The target is the ADP-ribose pyrophosphatase YjhB, a NUDIX family protein from Piscibacillus halophilus.

Target sequence: MHIRNSIKAIIIQNHHILLTKNNDGHEFYLCPGGGQDFAESFHETLKRECLEEAGAKVDAGELLFVREYIEDRDGKPGQHAVECYFHCHLLDSQLLEPTEPDKYQVDVEWVPFERLELIHMYPTKLKDYLLQYIKGEPSPVYLGNIN

Starting minibinder: EKEKIDELISQLEEYKKNPKKGTLRAFMKVLYEIYLIVEKNGTDKEKEESDKASNKAVKHRDNNPEKFKKALDILIKVLKKIKKRQ

A model of the two together, with the target as the first chain:
């Protein structure tokens, strides 16, 4: 069993945030990004994953959040991930076709700020922290084990 | 509303003088407040100009003070147009 590093991008344009739309029997949204490969920096992971999943060419900006995902399966360990969320800057407003969408990914969508309260995201609390960030309200960088 | 617009213009003028004043979050708050005013009171053209300028301001804040200042000038111009109609 291994602890995974997952690096996620917060990409904002025109008061919209770029999210992947997913369906595994119900609809949910994720920030684009994914697992860090051996010998990659966080910035290299962000550039690769955003291009693969969302067709988005990005530069990495500030680290905004770090959360842990520590799954408990009836008192036994399950998945364990550390997720780092960076504000990323879109280099080209036109998105390319995604080349490596995730298993449940059905679309890449620009979600307006007004819709963030209405959508379902994983981790569930992430949309609250995203709304705080967008509004310039304070929040911690380290979020703990949130689901 | 006119008083809030004057406050935002003043804050933008301070950011032109010192682009890295404060934190990114503090700057995002100013941009969000401008967004609310422009969404409520702006023409379609002003909304488009404000969106593009906000994108450029965030993108260039750390690395390109000339482009950052130009983006803030556009936001100030939009706010002044809205204020004049109040």
């Amino acid at each position: 069993m291994h602890i995974r590093n997952s690096i996620k991008a917060i990409i904002i344009q025109n008061h919209h945030i770029l999210l992947t739309k997913n369906n595994d029997g119900h609809e949910f949204y994720l920030c684009p990004g994914g697992g860090q490969d051996f010998a990659e920096s966080f910035h290299e992971t962000l550039k690769r994953e955003c291009l693969e999943e969302a067709g988005a060419k990005v530069d990495a900006g500030e680290l905004l959040f770090v959360r842990e995902y520590i799954e408990d399966r009836d008192g036994k360990p399950g998945q364990h991930a550390v997720e780092c969320y960076f504000h990323c800057h879109l280099l080209d407003s036109q998105l390319l076709e995604p080349t490596e969408p995730d298993k449940y990914q059905v679309d890449v969508e620009w979600v307006p700020f007004e819709r963030l309260e209405l959508i379902h995201m994983y981790p569930t609390k992430l949309k609250d922290y995203l709304l705080q960030y967008i509004k310039g309200e304070p929040s911690p960088v380290y979020l703990g084990n949130i689901n | 509303e006119k008083e809030k617009i004057d406050e935002l213009i003043s804050q933008l003028e301070e950011y032109k003088k010192n682009p890295k004043k404060g934190t990114l979050r503090a700057f995002m708050k100013v941009l969000y407040e401008i967004y609310l005013i422009v969404e409520k009171n702006g023409t379609d053209k002003e909304k488009e100009e404000s969106d593009k300028a906000s994108n450029k301001a965030v993108k260039h804040r750390d690395n390109n003070p000339e482009k950052f200042k130009k983006a803030l000038d556009i936001l100030i111009k939009v706010l002044k147009k809205i204020k004049k109609r109040q």

Every structure and binding verdict here is a prediction from a modeled interface, not a measurement.

Q: How does the binder fare with glutamate in place of both Tyr32 (helix 2) and Asp51 (helix 3)?

A: It is predicted to bind far worse than the starting design, the first incumbent. Tyr32 lay against target Ile134 and Lys135, while Asp51 touched target Asn14 and hydrogen-bonded to His15. The variant cannot be placed reliably. A charge may suit the greasy Ile134 poorly, though either edit could be responsible.

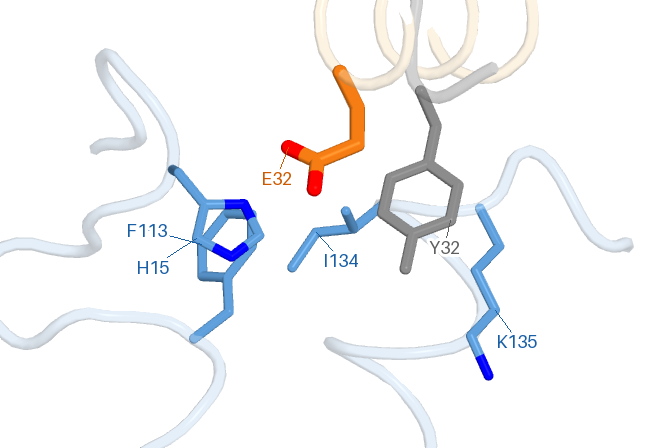
Glutamate in place of Tyr32, with the old side chain gray, the new one orange, and target His15, Phe113, Ile134 and Lys135 blue. These views use one predicted model apiece and draw its polar contacts as dashes; the description keeps to bonds found in a majority of the models.

Q: What about tyrosine in place of Asp51 and threonine in place of Lys59, both in binder helix 3?

A: The pair greatly underperforms in silico. Tyr51 touches target Asn14 and His15 without the old hydrogen bond, and binder Asn55 loses its bond to target Gln13. Lys59 grazed target His89, Leu90 and Leu91; Thr59 grazes only His89. The bulky ring may unsettle nearby polar contacts.

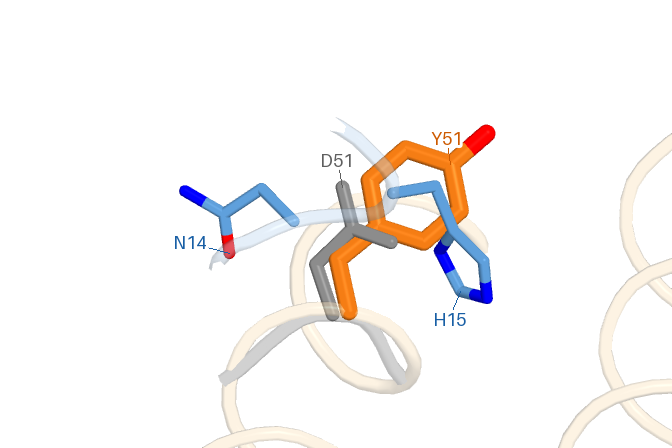
Tyrosine in place of Asp51, beside target Asn14 and His15.

Q: What happens with leucine in place of both Tyr32 and Ser54 (helix 3) of the binder?

A: The model finds binding far less likely and offers no dependable arrangement. Ser54 only brushed target His15. Leucine may crowd that spot, or fail to match the tyrosine's fit against target Ile134 and Lys135.

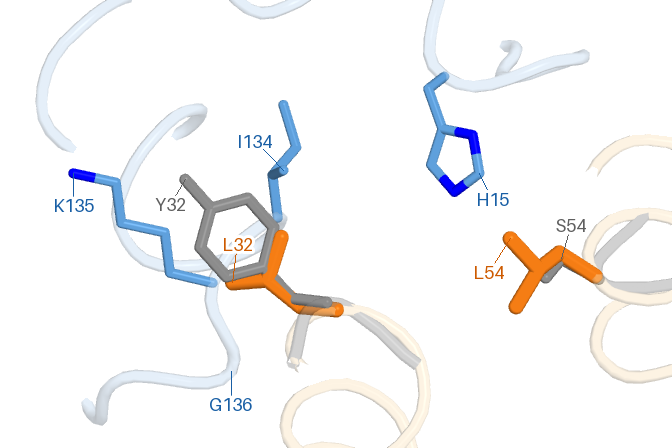
Leucine in place of Tyr32 and Ser54, overlaid on the earlier pose near target His15, Ile134 and Lys135.

Q: How do isoleucine in place of Leu24 and asparagine in place of Met28, both in binder helix 2, compare?

A: They are predicted to destabilize the complex severely. Leu24 rested on target Glu62 and Met28 on target Tyr133; the variant's position is uncertain. Short, polar asparagine plausibly covers an aromatic ring less well than methionine.

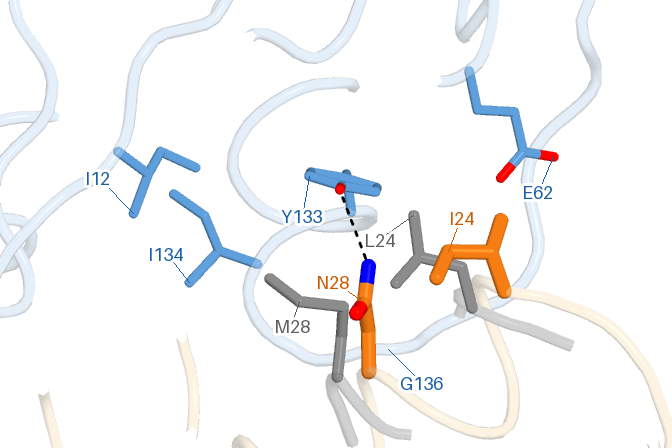
Isoleucine in place of Leu24 and asparagine in place of Met28, near target Glu62 and Tyr133.

Q: And serine in place of the binder's Met28, with asparagine in place of Ser54?

A: Predicted binding is far worse, with no trustworthy docking. Both small polar replacements for Met28 accompany large losses, suggesting that target Tyr133 needs nonpolar cover, although neither was tried alone.

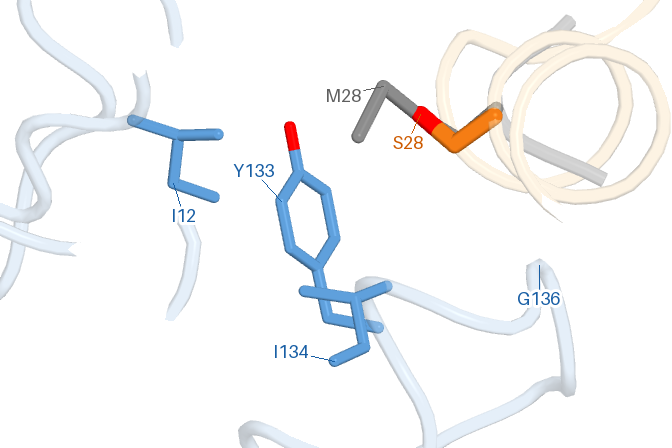
Serine in place of Met28, near target Ile12, Tyr133 and Ile134.

Q: What follows from asparagine in place of binder Arg25 (helix 2) and valine in place of Ile82 (helix 4)?

A: The variant is much less likely to bind, by the model. Arg25 lay along target Tyr133 and hydrogen-bonded to Ser139 and the Glu137 backbone. Asn25 keeps the backbone bond and touches target Gly136, but loses the rest. Binder position 82 makes no lasting contact either way, so arginine's lost reach is the likelier cause.

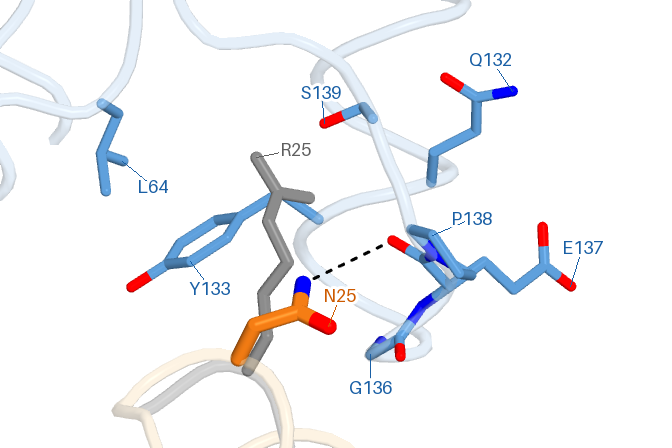
Asparagine in place of Arg25, near target Tyr133, Gly136, Glu137 and Ser139.

Q: How does the binder do with tryptophan in place of Met28 and threonine in place of Ser54?

A: It underperforms in silico. Trp28 keeps the contact with target Tyr133, hydrogen-bonds to it, and also reaches Ile12 and Phe113. Binder Thr54 settles against target His15, and binder Leu24 gains target His87. These richer contacts do not explain the loss.

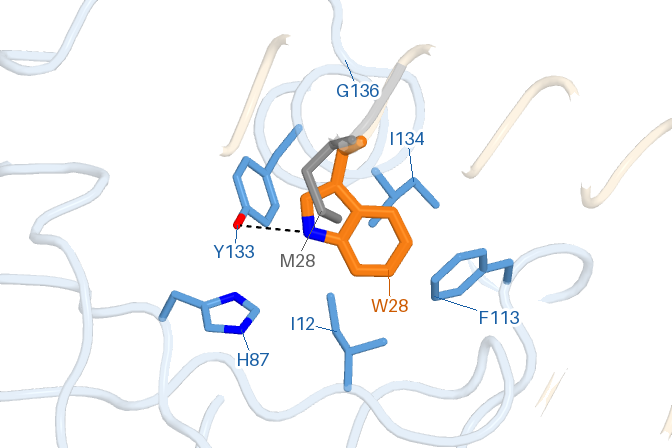
Tryptophan in place of Met28, among target Ile12, Phe113 and Tyr133.

Q: What comes of tyrosine in place of the binder's Arg25 and serine in place of Asp51?

A: The model predicts far worse binding and cannot settle on a placement. Tyrosine probably cannot reproduce arginine's flexible reach to target Glu137 and Ser139, but the serine's share is unknown.

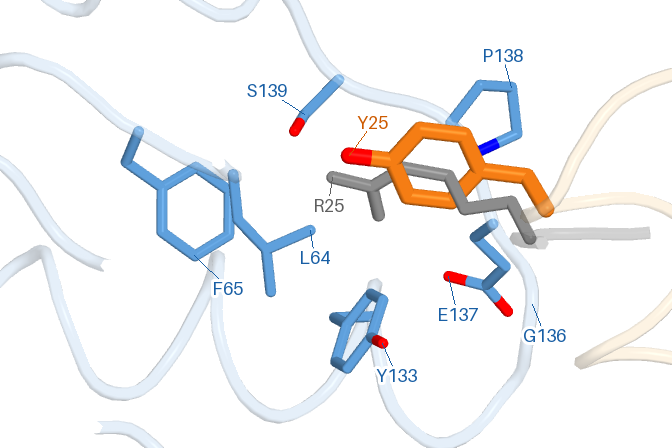
Tyrosine in place of Arg25, near target Tyr133, Glu137 and Ser139.

Q: What about aspartate in place of binder Asn55 (helix 3) and glutamate in place of binder Asp62 (a loop)?

A: Predicted binding is essentially unchanged, and the incumbent stays. Asn55 hydrogen-bonded to target Gln13, Asn14 and the Asn14 backbone. Asp55 keeps only the backbone bond, while still touching Gln13. Binder position 62 stays clear of the target. Binder Leu24, Asp51 and Lys59 gain contact with target Tyr133, His15 and His89, respectively, perhaps compensating.

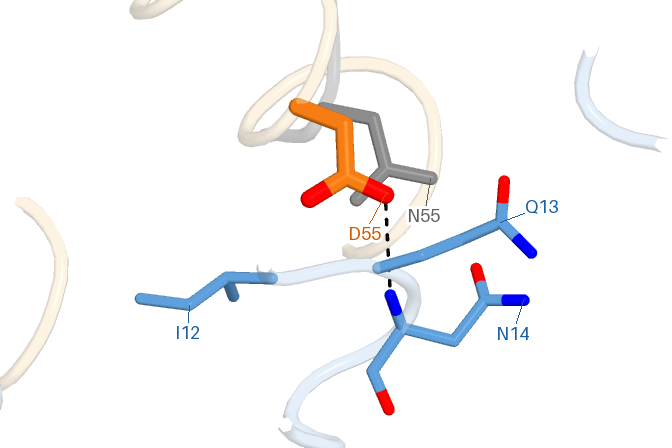
Aspartate in place of Asn55, beside target Gln13 and Asn14.

Q: How do phenylalanine in place of Tyr32 and isoleucine in place of Asn55 affect the binder?

A: They make binding far less likely, by the model, and leave the pose unresolved. Phenylalanine lacks only tyrosine's hydroxyl, while isoleucine's side chain cannot hydrogen-bond to target Gln13 or Asn14. Either loss could matter.

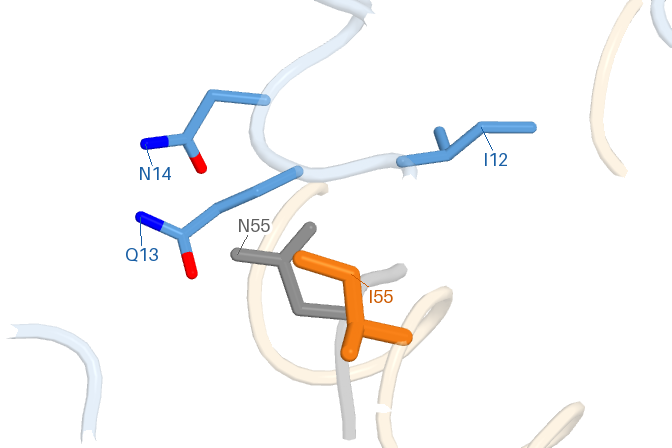
Isoleucine in place of Asn55, beside target Gln13 and Asn14.

Q: What results from histidine in place of binder Lys29 (helix 2) and threonine in place of Ser54?

A: The variant performs about equally in silico, so the incumbent stays. His29 keeps lysine's contact with target Gly136 and adds a hydrogen bond to the Lys135 backbone. Thr54 again rests on target His15. Its apparent tolerance here points toward Trp28 as the cause of the earlier loss.

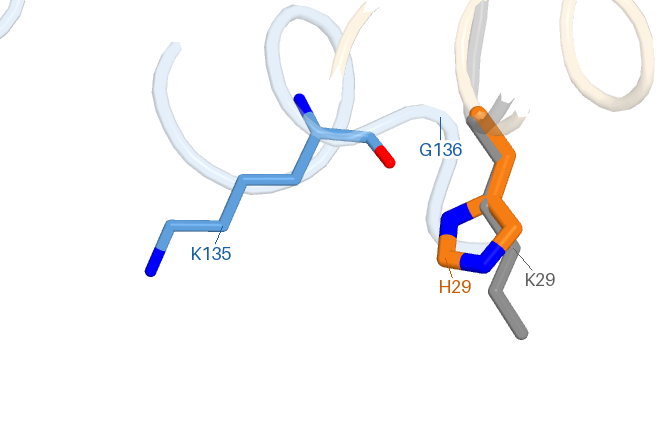
Histidine in place of Lys29, beside target Lys135 and Gly136.

Q: What about glutamine in place of the binder's Tyr32 and valine in place of Ser54?

A: A large destabilization is predicted, with no reliable geometry. Every replacement for Tyr32 has accompanied such a loss, suggesting that target Ile134 and Lys135 favor tyrosine itself, though a second edit was always present.

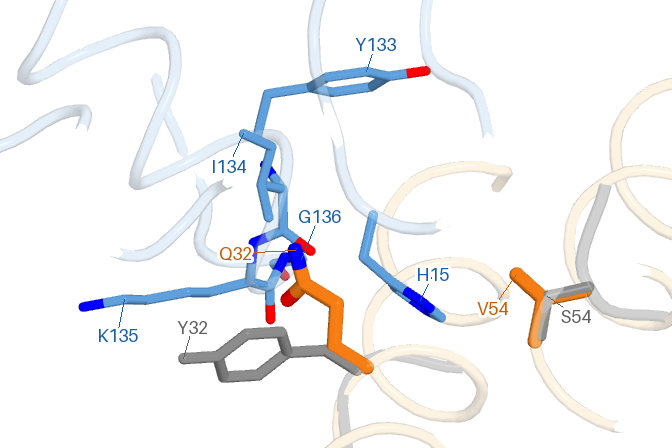
Glutamine in place of Tyr32 and valine in place of Ser54, overlaid on the earlier pose near target His15, Ile134 and Lys135.

Q: How does the binder fare with tyrosine in place of both Asn41 (helix 2) and Lys59?

A: It is predicted to bind worse. Tyr59 leans on target His89 and Leu91, which lysine only skimmed, and binder position 41 has no stable contact before or after. The contacts leave the decline unexplained.

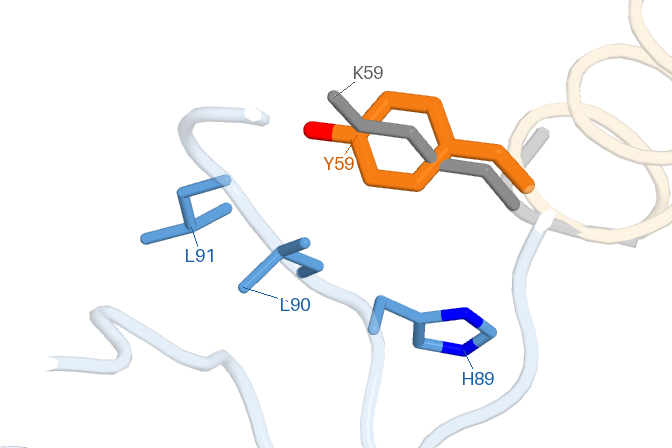
Tyrosine in place of Lys59, near target His89, Leu90 and Leu91.

Q: What happens with proline in place of Asn55 and lysine in place of Arg61, both in binder helix 3?

A: The edits are predicted to destabilize the complex. Pro55 touches target Gln13 but loses asparagine's hydrogen bonds, and may strain the helix. Lys61 gives up a faint contact with target Glu62. Binder Leu24 gains target Tyr133, and binder Lys59 gains target His89 and a bond to the Leu90 backbone, apparently too little to compensate.

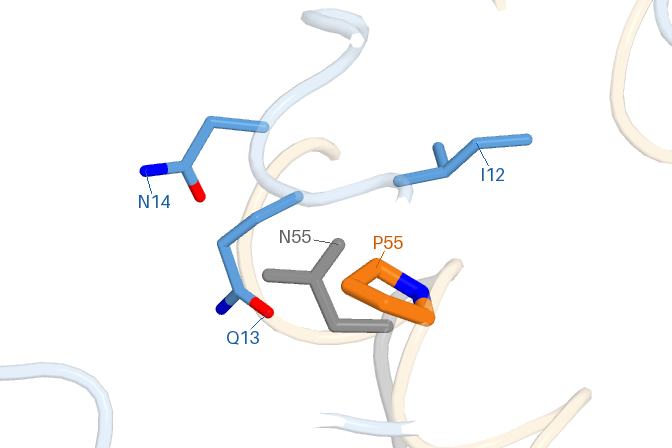
Proline in place of Asn55, beside target Gln13 and Asn14.

Q: What do alanine in place of binder Asp51 and glutamate in place of Ile74 (helix 4) bring?

A: The variant outperforms in silico and becomes the incumbent, carrying both edits forward. Ala51 still touches target Asn14 but drops the hydrogen bond to His15. Binder position 74 makes no steady contact. A small, helix-friendly side chain may fit this loop without the cost of burying a charge, but neither edit is isolated.

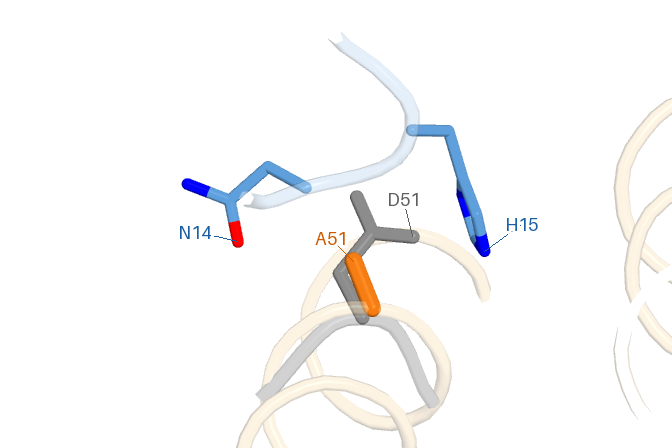
Alanine in place of Asp51, beside target Asn14 and His15.

Q: How does this incumbent respond to aspartate in place of Asn55 and glutamate in place of Lys80 (helix 4)?

A: It is predicted to bind better, and both edits pass into the new incumbent. Asp55 again retains just the target Gln13 contact and the Asn14 backbone bond. Binder Lys59 gains a hydrogen bond to the target's Leu90 backbone, while position 80 stays off the interface. Asp55 earlier accompanied a tie, so the gain may depend on the other edits.

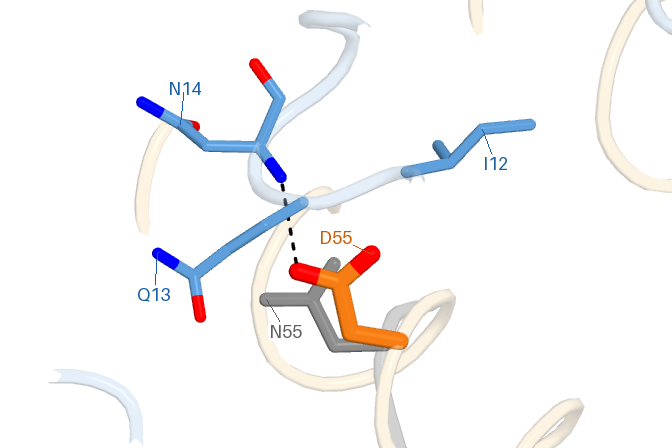
Aspartate in place of Asn55, near target Ile12, Gln13 and Asn14.

Q: What about aspartate in place of Arg25 and arginine in place of Tyr35, both in binder helix 2?

A: The variant badly underperforms in silico and has no credible placement. Tyr35 lay against target His15 and Phe113 and hydrogen-bonded to Glu114. Losing its ring may hurt, as may trading Arg25 for a short acid near target Glu137.

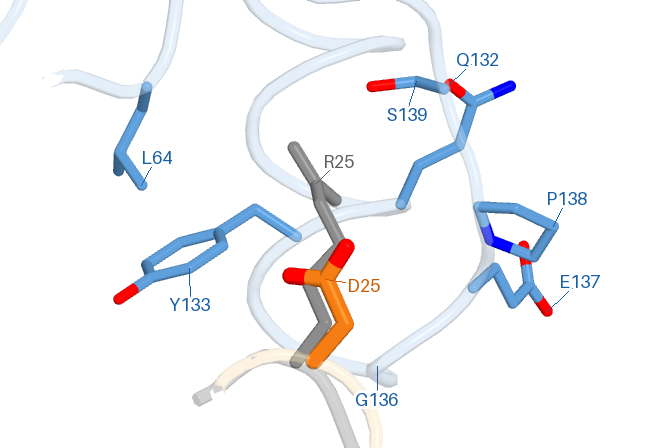
Aspartate in place of Arg25, overlaid on the earlier pose near target Tyr133, Glu137 and Ser139.

Q: How do tryptophan in place of Asp55 and threonine in place of Val58, both in binder helix 3, fare?

A: Binding becomes much less likely, by the model. Trp55 touches and hydrogen-bonds to target Gln13 but loses the Asn14 backbone bond. Val58 sat against target His87, whereas Thr58 merely skims His87 and His89. Binder Lys59 also loses its bond to target Leu90. The large ring may displace the helix, or polar threonine may loosen it.

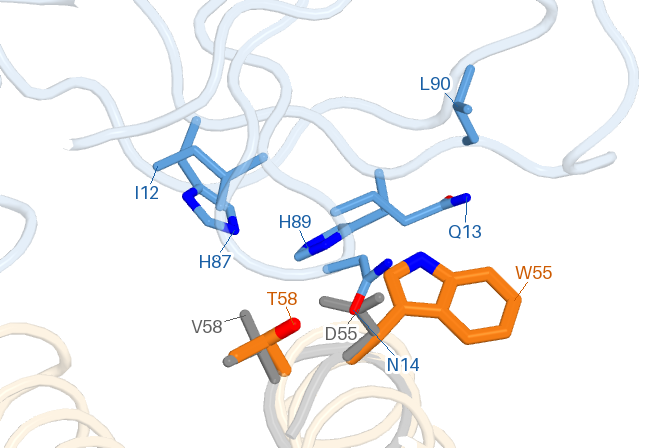
Tryptophan in place of Asp55 and threonine in place of Val58, near target Gln13, Asn14, His87 and His89.

The best design overall carries Ala51, Asp55, Glu74 and Glu80. It is predicted to bind better than the start, through a confidently modeled interface.

Final sequence: EKEKIDELISQLEEYKKNPKKGTLRAFMKVLYEIYLIVEKNGTDKEKEESAKASDKAVKHRDNNPEKFKKALDELIKVLEKIKKRQ

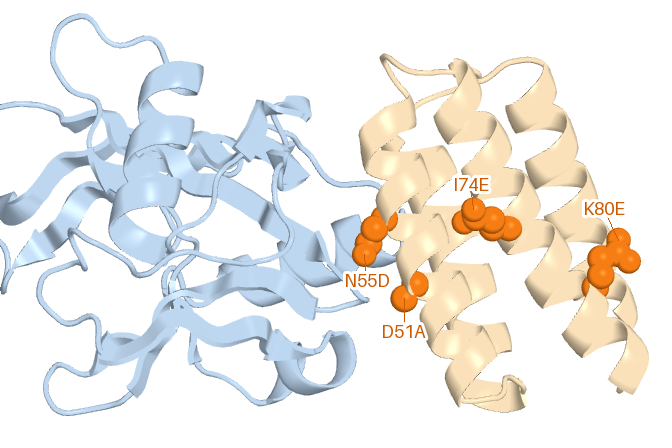
The final complex, with the target pale blue, the binder pale orange and the side chains that differ from the start as orange spheres.

In binder helix 2, the predictions favor keeping Leu24 against target Glu62 and Tyr133, long Arg25 bonding to target Glu137 and Ser139, and flexible, nonpolar Met28 on target Tyr133. They also favor two tyrosines: Tyr32 over target Ile134 and Lys135, and Tyr35 by target His15, Phe113 and Glu114. Binder position 29 appears to accept lysine or histidine.

In helix 3, they favor small alanine at 51 against target Asn14, serine or threonine at 54, and aspartate or asparagine at 55 to bond with the target's Asn14 backbone. Nonpolar Val58 meets target His87, and Lys59 reaches the target's Leu90 backbone.

The predictions argue against replacing Arg25 or Tyr32, putting small polar residues at binder position 28, proline or isoleucine at 55, or large rings at 28, 51, 55 or 59. Because the edits came in pairs, each preference is an inference, and extra contacts alone are no guarantee of better predicted binding.